# Nanobody mutants against a Spirochaetota glycosyltransferase 2-like protein

The target was a glycosyltransferase 2-like domain-containing protein from a Spirochaetota bacterium.

Target sequence: MKPHGDTTVTVEGIVVRSKPRYSSNPEGIKNNWEQILKGASGLDRWILWADTDESFALTPEALEKVESFAASLKEHRCIALIFTVSNPIMPFYISKIKAVIGIPFFSSESGEEIKDFITQISTKN

Starting nanobody, numbered sequentially: QVQLVESGGGLVQAEGSLRLSCLVSGDISDIFILGWYRQAPGKQREFVARILSTGSTKYADSVRGRFTISKDNSKKTLYLQMGSLQPEDTAVYYCRLLSSFGYWGQGTQVTVSS

This is the structural model for those sequences.
Amino acid sequence: MKPHGDTTVTVEGIVVRSKPRYSSNPEGIKNNWEQILKGASGLDRWILWADTDESFALTPEALEKVESFAASLKEHRCIALIFTVSNPIMPFYISKIKAVIGIPFFSSESGEEIKDFITQISTKN
Amino acid sequence: QVQLVESGGGLVQAEGSLRLSCLVSGDISDIFILGWYRQAPGKQREFVARILSTGSTKYADSVRGRFTISKDNSKKTLYLQMGSLQPEDTAVYYCRLLSSFGYWGQGTQVTVSS
Repeated sequence: MKPHGDTTVTVEGIVVRSKPRYSSNPEGIKNNWEQILKGASGLDRWILWADTDESFALTPEALEKVESFAASLKEHRCIALIFTVSNPIMPFYISKIKAVIGIPFFSSESGEEIKDFITQISTKN
Repeated sequence: QVQLVESGGGLVQAEGSLRLSCLVSGDISDIFILGWYRQAPGKQREFVARILSTGSTKYADSVRGRFTISKDNSKKTLYLQMGSLQPEDTAVYYCRLLSSFGYWGQGTQVTVSS
């Protein structure tokens, strides 16, 4: 099955920023995860920023994959997960993900608040 | 359950001062953002000030130099010291905590008379 959704991954310092757009299926989520891990490969500690927008959505099977990958974030040396809250479905996704992760979790509608979280996390040892 | 309870609002004359308090209860992360927002009748809620868990502060241009945000971690209380108050500062003032989720208080009315 072809990946659905459009995503880009960029790295600044210890922040791996994923920008998923549109509806993502399981194959799209697998592709996004592989890009995230590639971006993090040279980092001893890193922050994942899931920078969604209003177009973002997950199929039910895609959400299950996201939960599985999120559960493994600590083992991949990720030290925090930050979500942009971009549309009404996001709180539902976030509640599922928060239930399975073993690392600090943050969310906000505001880019300025997210930058404030990043600064605080980055300056802790 | 996180709860935010504002107090200290009231009626004050122009050029006067007022101190708002916000009591934070419940379990929160070591990393957080505490802030004040305000909403005048018929307007959108606007940013006033915020303080990070590190103590770093930021202010809206309209209040910089007149307002001071601070926190007392032992009392779990956020403060907003408001000086040189003007009628355009009249609004409902809301406490905000951002941690894993965002939380709002119920608000406290500040009315500045000329």

Every structure and binding outcome here came from prediction, and nothing was measured.

## CDR1 and binder position 98

The first mutant changed S to R at position 29, where the CDR1 serine only grazed target F106. This was predicted to be severely damaging. No reliable complex emerged, and so light a contact did not explain the loss.

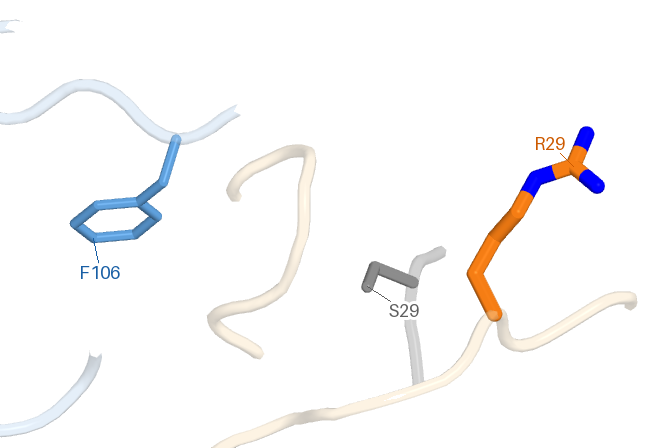
S to R at position 29 near target F106, with the old side chain gray, the new one orange and target residues blue. Here and below, any dashes link polar atoms that lie close in one sampled model; some don't hold up in repeat predictions, and the text doesn't count them.

I to H at position 33 replaced a CDR1 side chain that lay against target E113, D116 and F117. The prediction was strongly damaging, with no convincing placement of the nanobody. A polar ring probably suited this helix surface less well than compact, hydrophobic isoleucine.

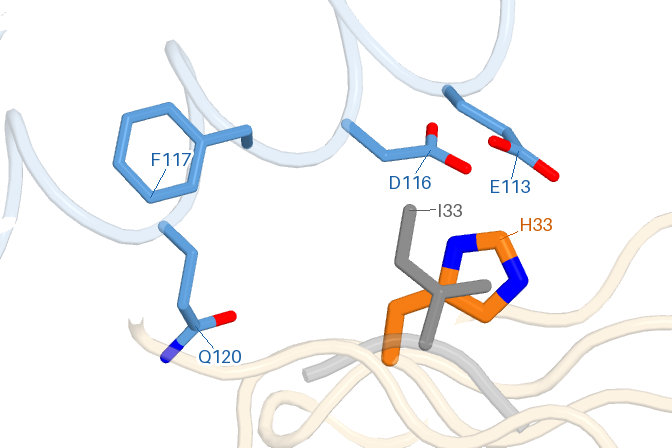
I to H at position 33, with target E113, D116, F117 and Q120.

In CDR3, L to F at position 98 altered a residue resting on target S108, E113 and F117. It too was predicted to be highly damaging. The binding mode became uncertain, perhaps because a rigid aromatic ring could not fit where leucine had.

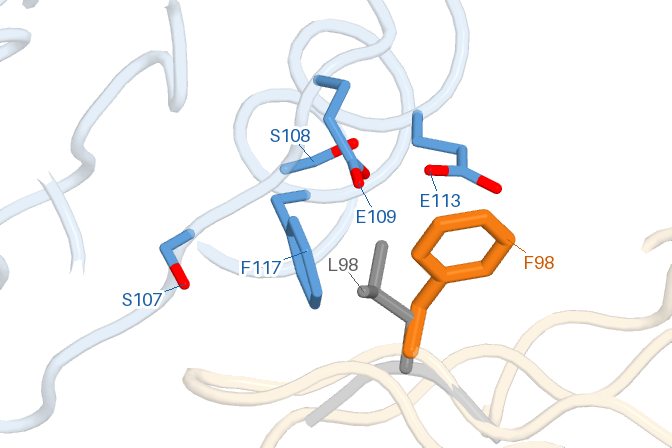
L to F at position 98, laid onto the parent's pose, with target S107, S108, E109, E113 and F117.

Next came F to P at position 32, a CDR1 residue whose backbone hydrogen-bonded to target Q120. The mutation was predicted to be severely damaging and left no dependable pose. Losing the phenyl ring may have unsettled the loop, and proline also restricts the backbone and lacks an amide hydrogen.

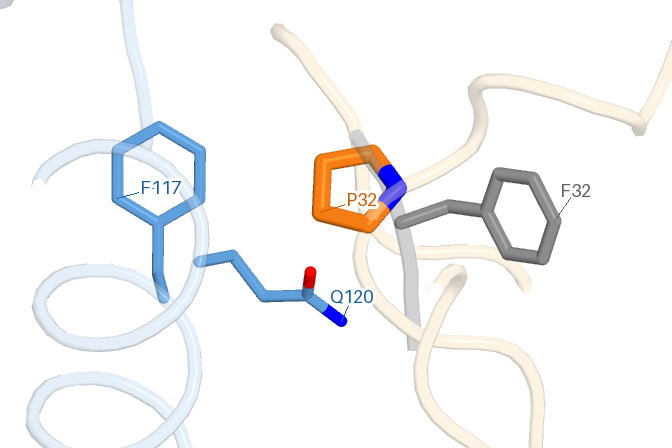
F to P at position 32, with target F117 and Q120.

L to M at position 98 again changed the leucine touching target S108, E113 and F117. This was predicted to be advantageous, and the mutant became the parent. Methionine touched the same residues, so the contacts alone did not explain the gain. Its flexible, unbranched chain may have settled more easily among them.

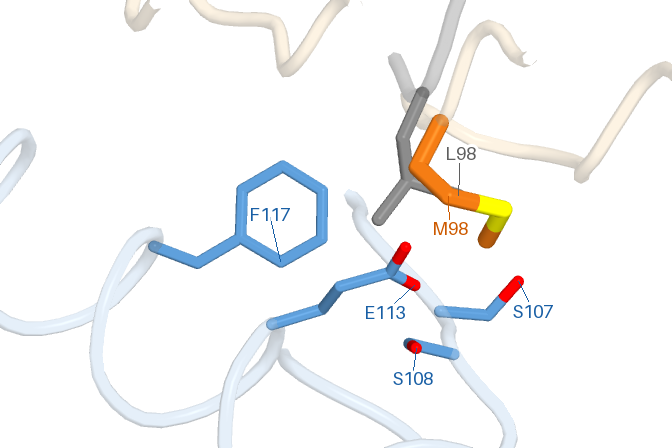
L to M at position 98, with target S107, S108, E113 and F117.

On that parent, I to Y at position 33 replaced the isoleucine seated on target E113, D116 and F117. A strongly damaging effect was predicted, and the nanobody could not be placed with confidence. As with histidine, a ring was probably the wrong shape for this spot.

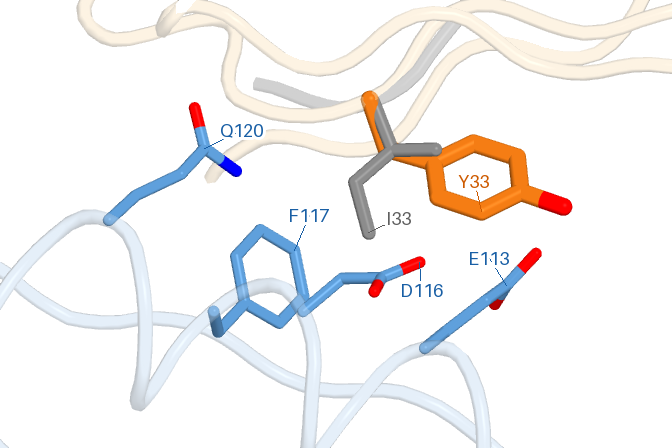
I to Y at position 33, laid onto the parent's pose, with target E113, D116, F117 and Q120.

## The target's S107 strand and neighbouring helix

S to I at position 99 changed a CDR3 residue whose backbone hydrogen-bonded to the backbone of target S107. In this parent, it was predicted to be highly damaging. No trustworthy complex resulted, and a contact made through the main chain did not explain why the side chain mattered.

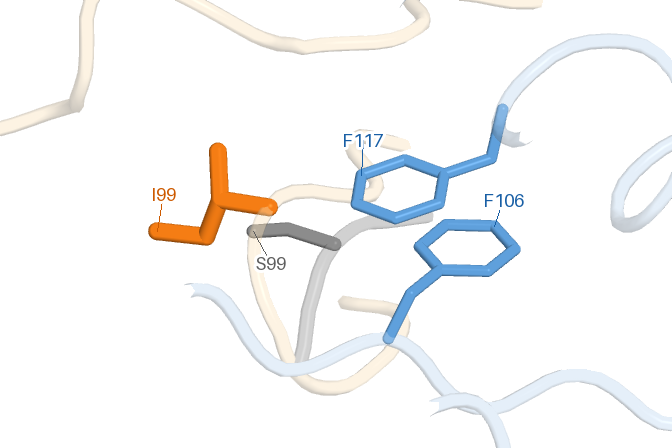
S to I at position 99, with target F106 and F117.

In CDR2, L to F at position 52 enlarged a side chain lying against target D116 and Q120. The mutation was predicted to be damaging. Phenylalanine kept those partners, and binder K58 gained a salt bridge to target D116. However, binder I31 lost target I121, binder I33 lost target E113, and the backbone of binder S53 lost its hydrogen bond to target Q120. The ring seemed to have shifted its neighbours on the helix.

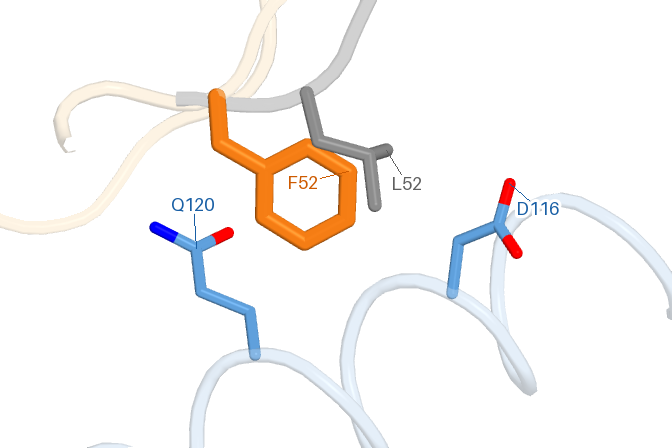
L to F at position 52, with target D116 and Q120.

K to H at position 58 replaced the CDR2 lysine that formed a salt bridge with target E112. The predicted effect was severely damaging, with no credible pose. Histidine is shorter and mostly uncharged, but this mutant could not show whether the salt bridge was responsible.

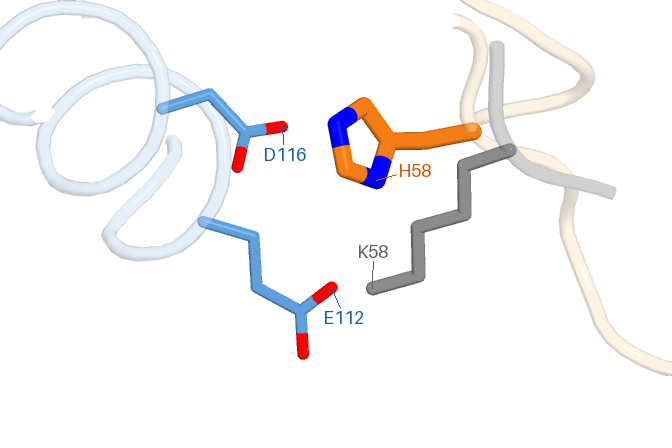
K to H at position 58, with target E112 and D116.

I to M at position 33 put an unbranched chain where isoleucine met target E113, D116 and F117. It was predicted to be strongly damaging, and the arrangement of the complex was unresolved. Hydrophobicity alone therefore seemed insufficient, and isoleucine's short, branched shape probably mattered.

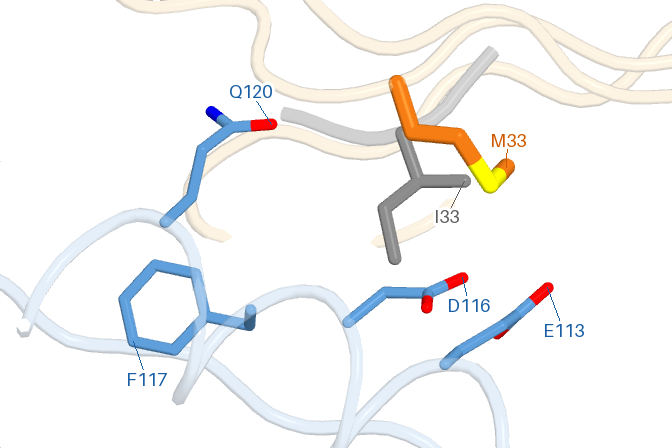
I to M at position 33, with target E113, D116, F117 and Q120.

M to Q at position 98 exchanged the methionine on target S108, E113 and F117 for an amide of similar length. Predicted to be advantageous, the mutation was carried forward. Glutamine kept that packing and added a hydrogen bond to the backbone of target S107. It apparently combined methionine's slender shape with a polar tip suited to the strand.

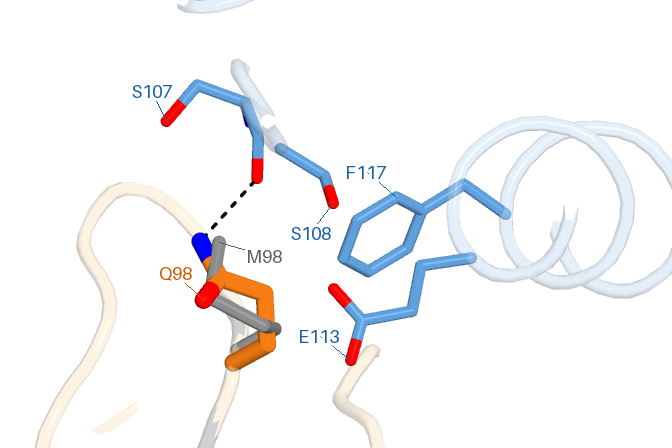
M to Q at position 98, with target S107, S108, E113 and F117.

## CDR2 along the target helix

L to N at position 52 placed a small amide where leucine contacted target D116 and Q120. This was predicted to be advantageous and gave the next parent. Asparagine stayed against those residues and hydrogen-bonded to D116, although binder Q98 no longer rested on target E113. A polar group probably matched this polar patch better than a hydrocarbon did.

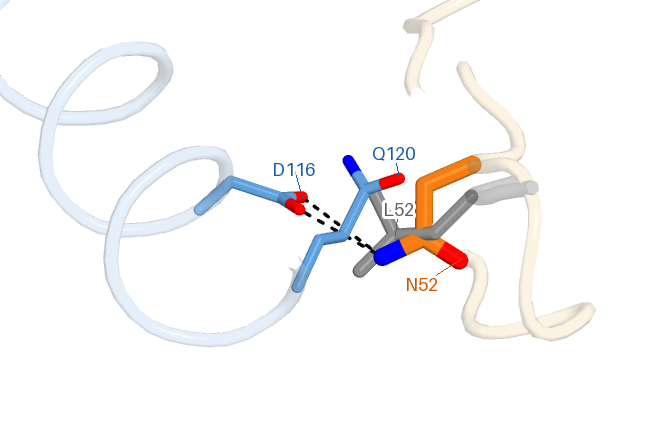
L to N at position 52, with target D116 and Q120.

N to F at position 52 then replaced that asparagine, which bonded to target D116 and touched Q120. The prediction was severely damaging. Phenylalanine retained the packing without the hydrogen bond. Binder I33, Y37 and K58 gained contacts with target F106, E113 and D116, respectively, but binder I31 came away from target F106, Q120 and K124. Again, bulk here appeared to disturb the seating of CDR1.

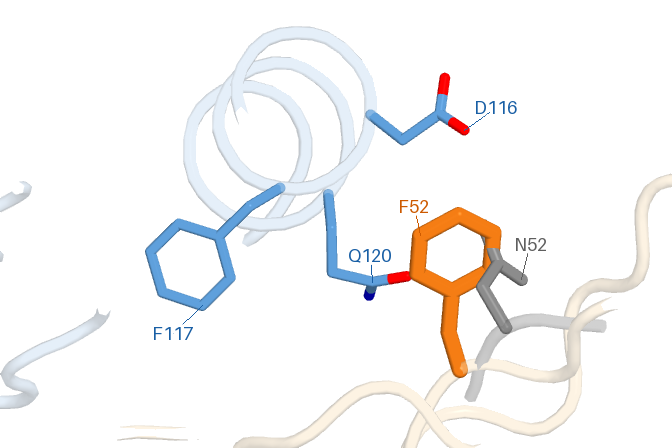
N to F at position 52, with target D116, F117 and Q120.

K to Y at position 58 exchanged the lysine paired with target E112. It was predicted to be tolerated, with essentially no change, and the parent kept lysine. Tyrosine made no lasting contact with the target. The salt bridge thus seemed dispensable in this parent, leaving the earlier histidine result unexplained.

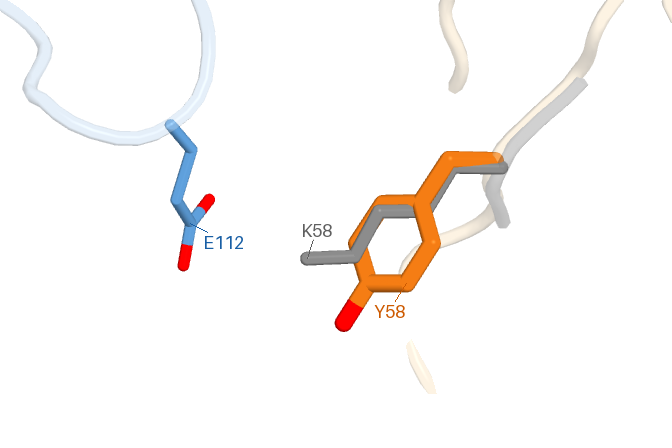
K to Y at position 58, with target E112.

S to H at position 53 altered a serine that hydrogen-bonded to target Q120 through its backbone and side chain. A highly damaging outcome was predicted, and no reliable binding mode was found. Histidine was probably too large to reproduce the hydroxyl's close approach.

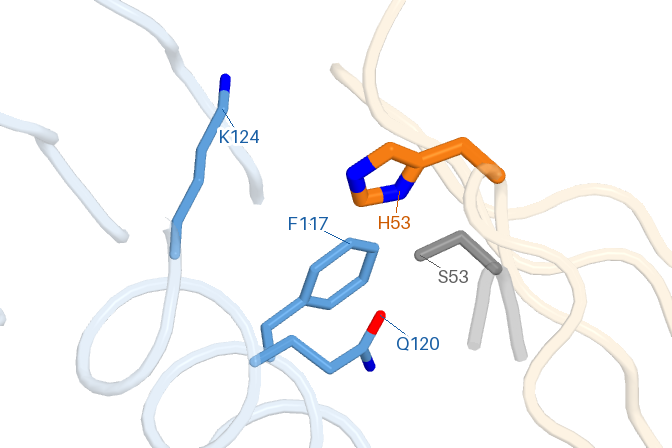
S to H at position 53, with target F117, Q120 and K124.

## CDR3 and CDR1 contacts

One mutant combined R to K at position 96 with S to I at position 99. The arginine had formed a salt bridge with target E113, and the serine had paired with target S107 backbone to backbone. Together the mutations were predicted to be advantageous, and both entered the parent.

Binder K96 only brushed target E113, while I99 preserved the backbone pairing. Binder F101 reached target P91, and binder S100 lost its hydrogen bond to the backbone of target F105, suggesting that CDR3 had resettled. Neither mutation could be credited alone. Isoleucine at 99 had been predicted to be highly damaging earlier, so its effect probably depended on K96, on the intervening mutations at 52 and 98, or on some combination.

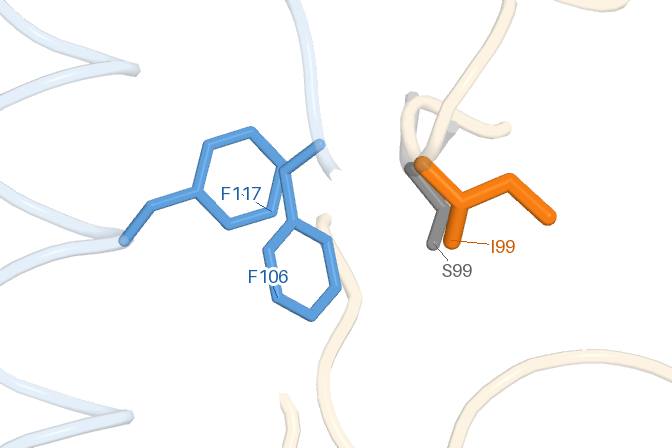
S to I at position 99 in the double mutant, with target F106 and F117.

F to M at position 32 changed the CDR1 residue whose main chain bonded to target Q120. This was predicted to be severely damaging, leaving no convincing complex. Unlike proline, methionine has an ordinary backbone, so the two results together suggested that the phenyl ring itself supported the loop's shape.

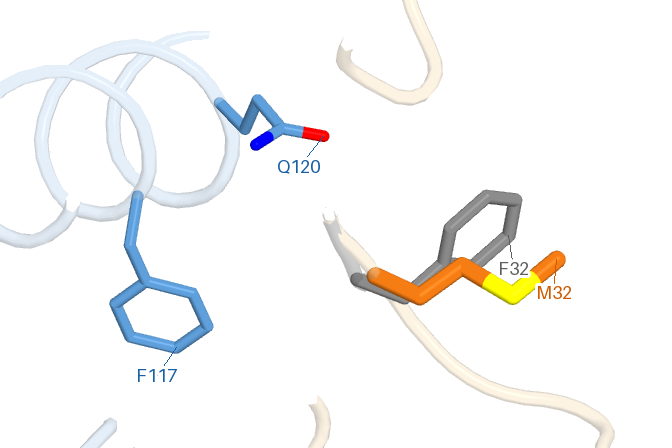
F to M at position 32, with target F117 and Q120.

## The whole interface

The best design carried N52, K96, Q98 and I99, a combination predicted to be strongly advantageous over the starting nanobody.

Final sequence: QVQLVESGGGLVQAEGSLRLSCLVSGDISDIFILGWYRQAPGKQREFVARINSTGSTKYADSVRGRFTISKDNSKKTLYLQMGSLQPEDTAVYYCKLQISFGYWGQGTQVTVSS

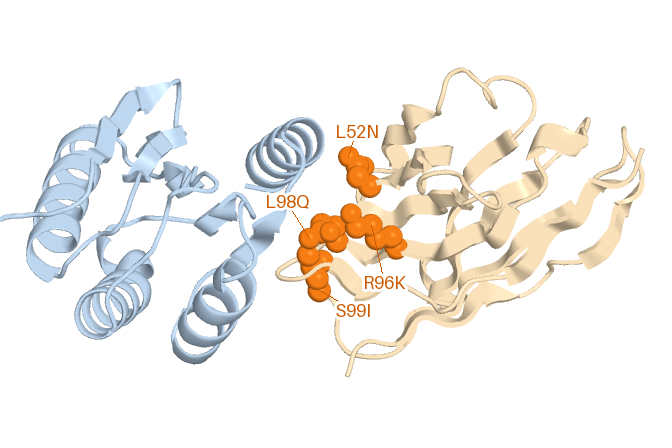
The final complex, with the target pale blue, the binder pale orange and side chains that differ from the start as orange spheres.

Along the target helix from E112 to K124, the predictions favored compact side chains. Binder I31 and I33 supplied hydrophobic packing around target F117, with F32 probably supporting their loop. Small polar residues, binder N52 and S53, suited target D116 and Q120. Binder R50 offered a positive charge to target E112 and D116, whereas binder K58 could give way to tyrosine, though not to histidine in an earlier parent.

At the target strand, the predictions favored a slender side chain at binder position 98, ideally glutamine bonding to the backbone of target S107. Binder I99 and S100 held the same residue through their backbones, and the aromatic binder F101 covered target P91, I94, S95 and K98. Isoleucine at 99 was favored only in the design that also carried K96.

In the binder, the predictions argued against rings at positions 33, 52, 53 and 98, methionine at 33, arginine at 29, and proline or methionine at 32. Overall, they favored matching the target's polar groups without adding bulk where the fit was already close.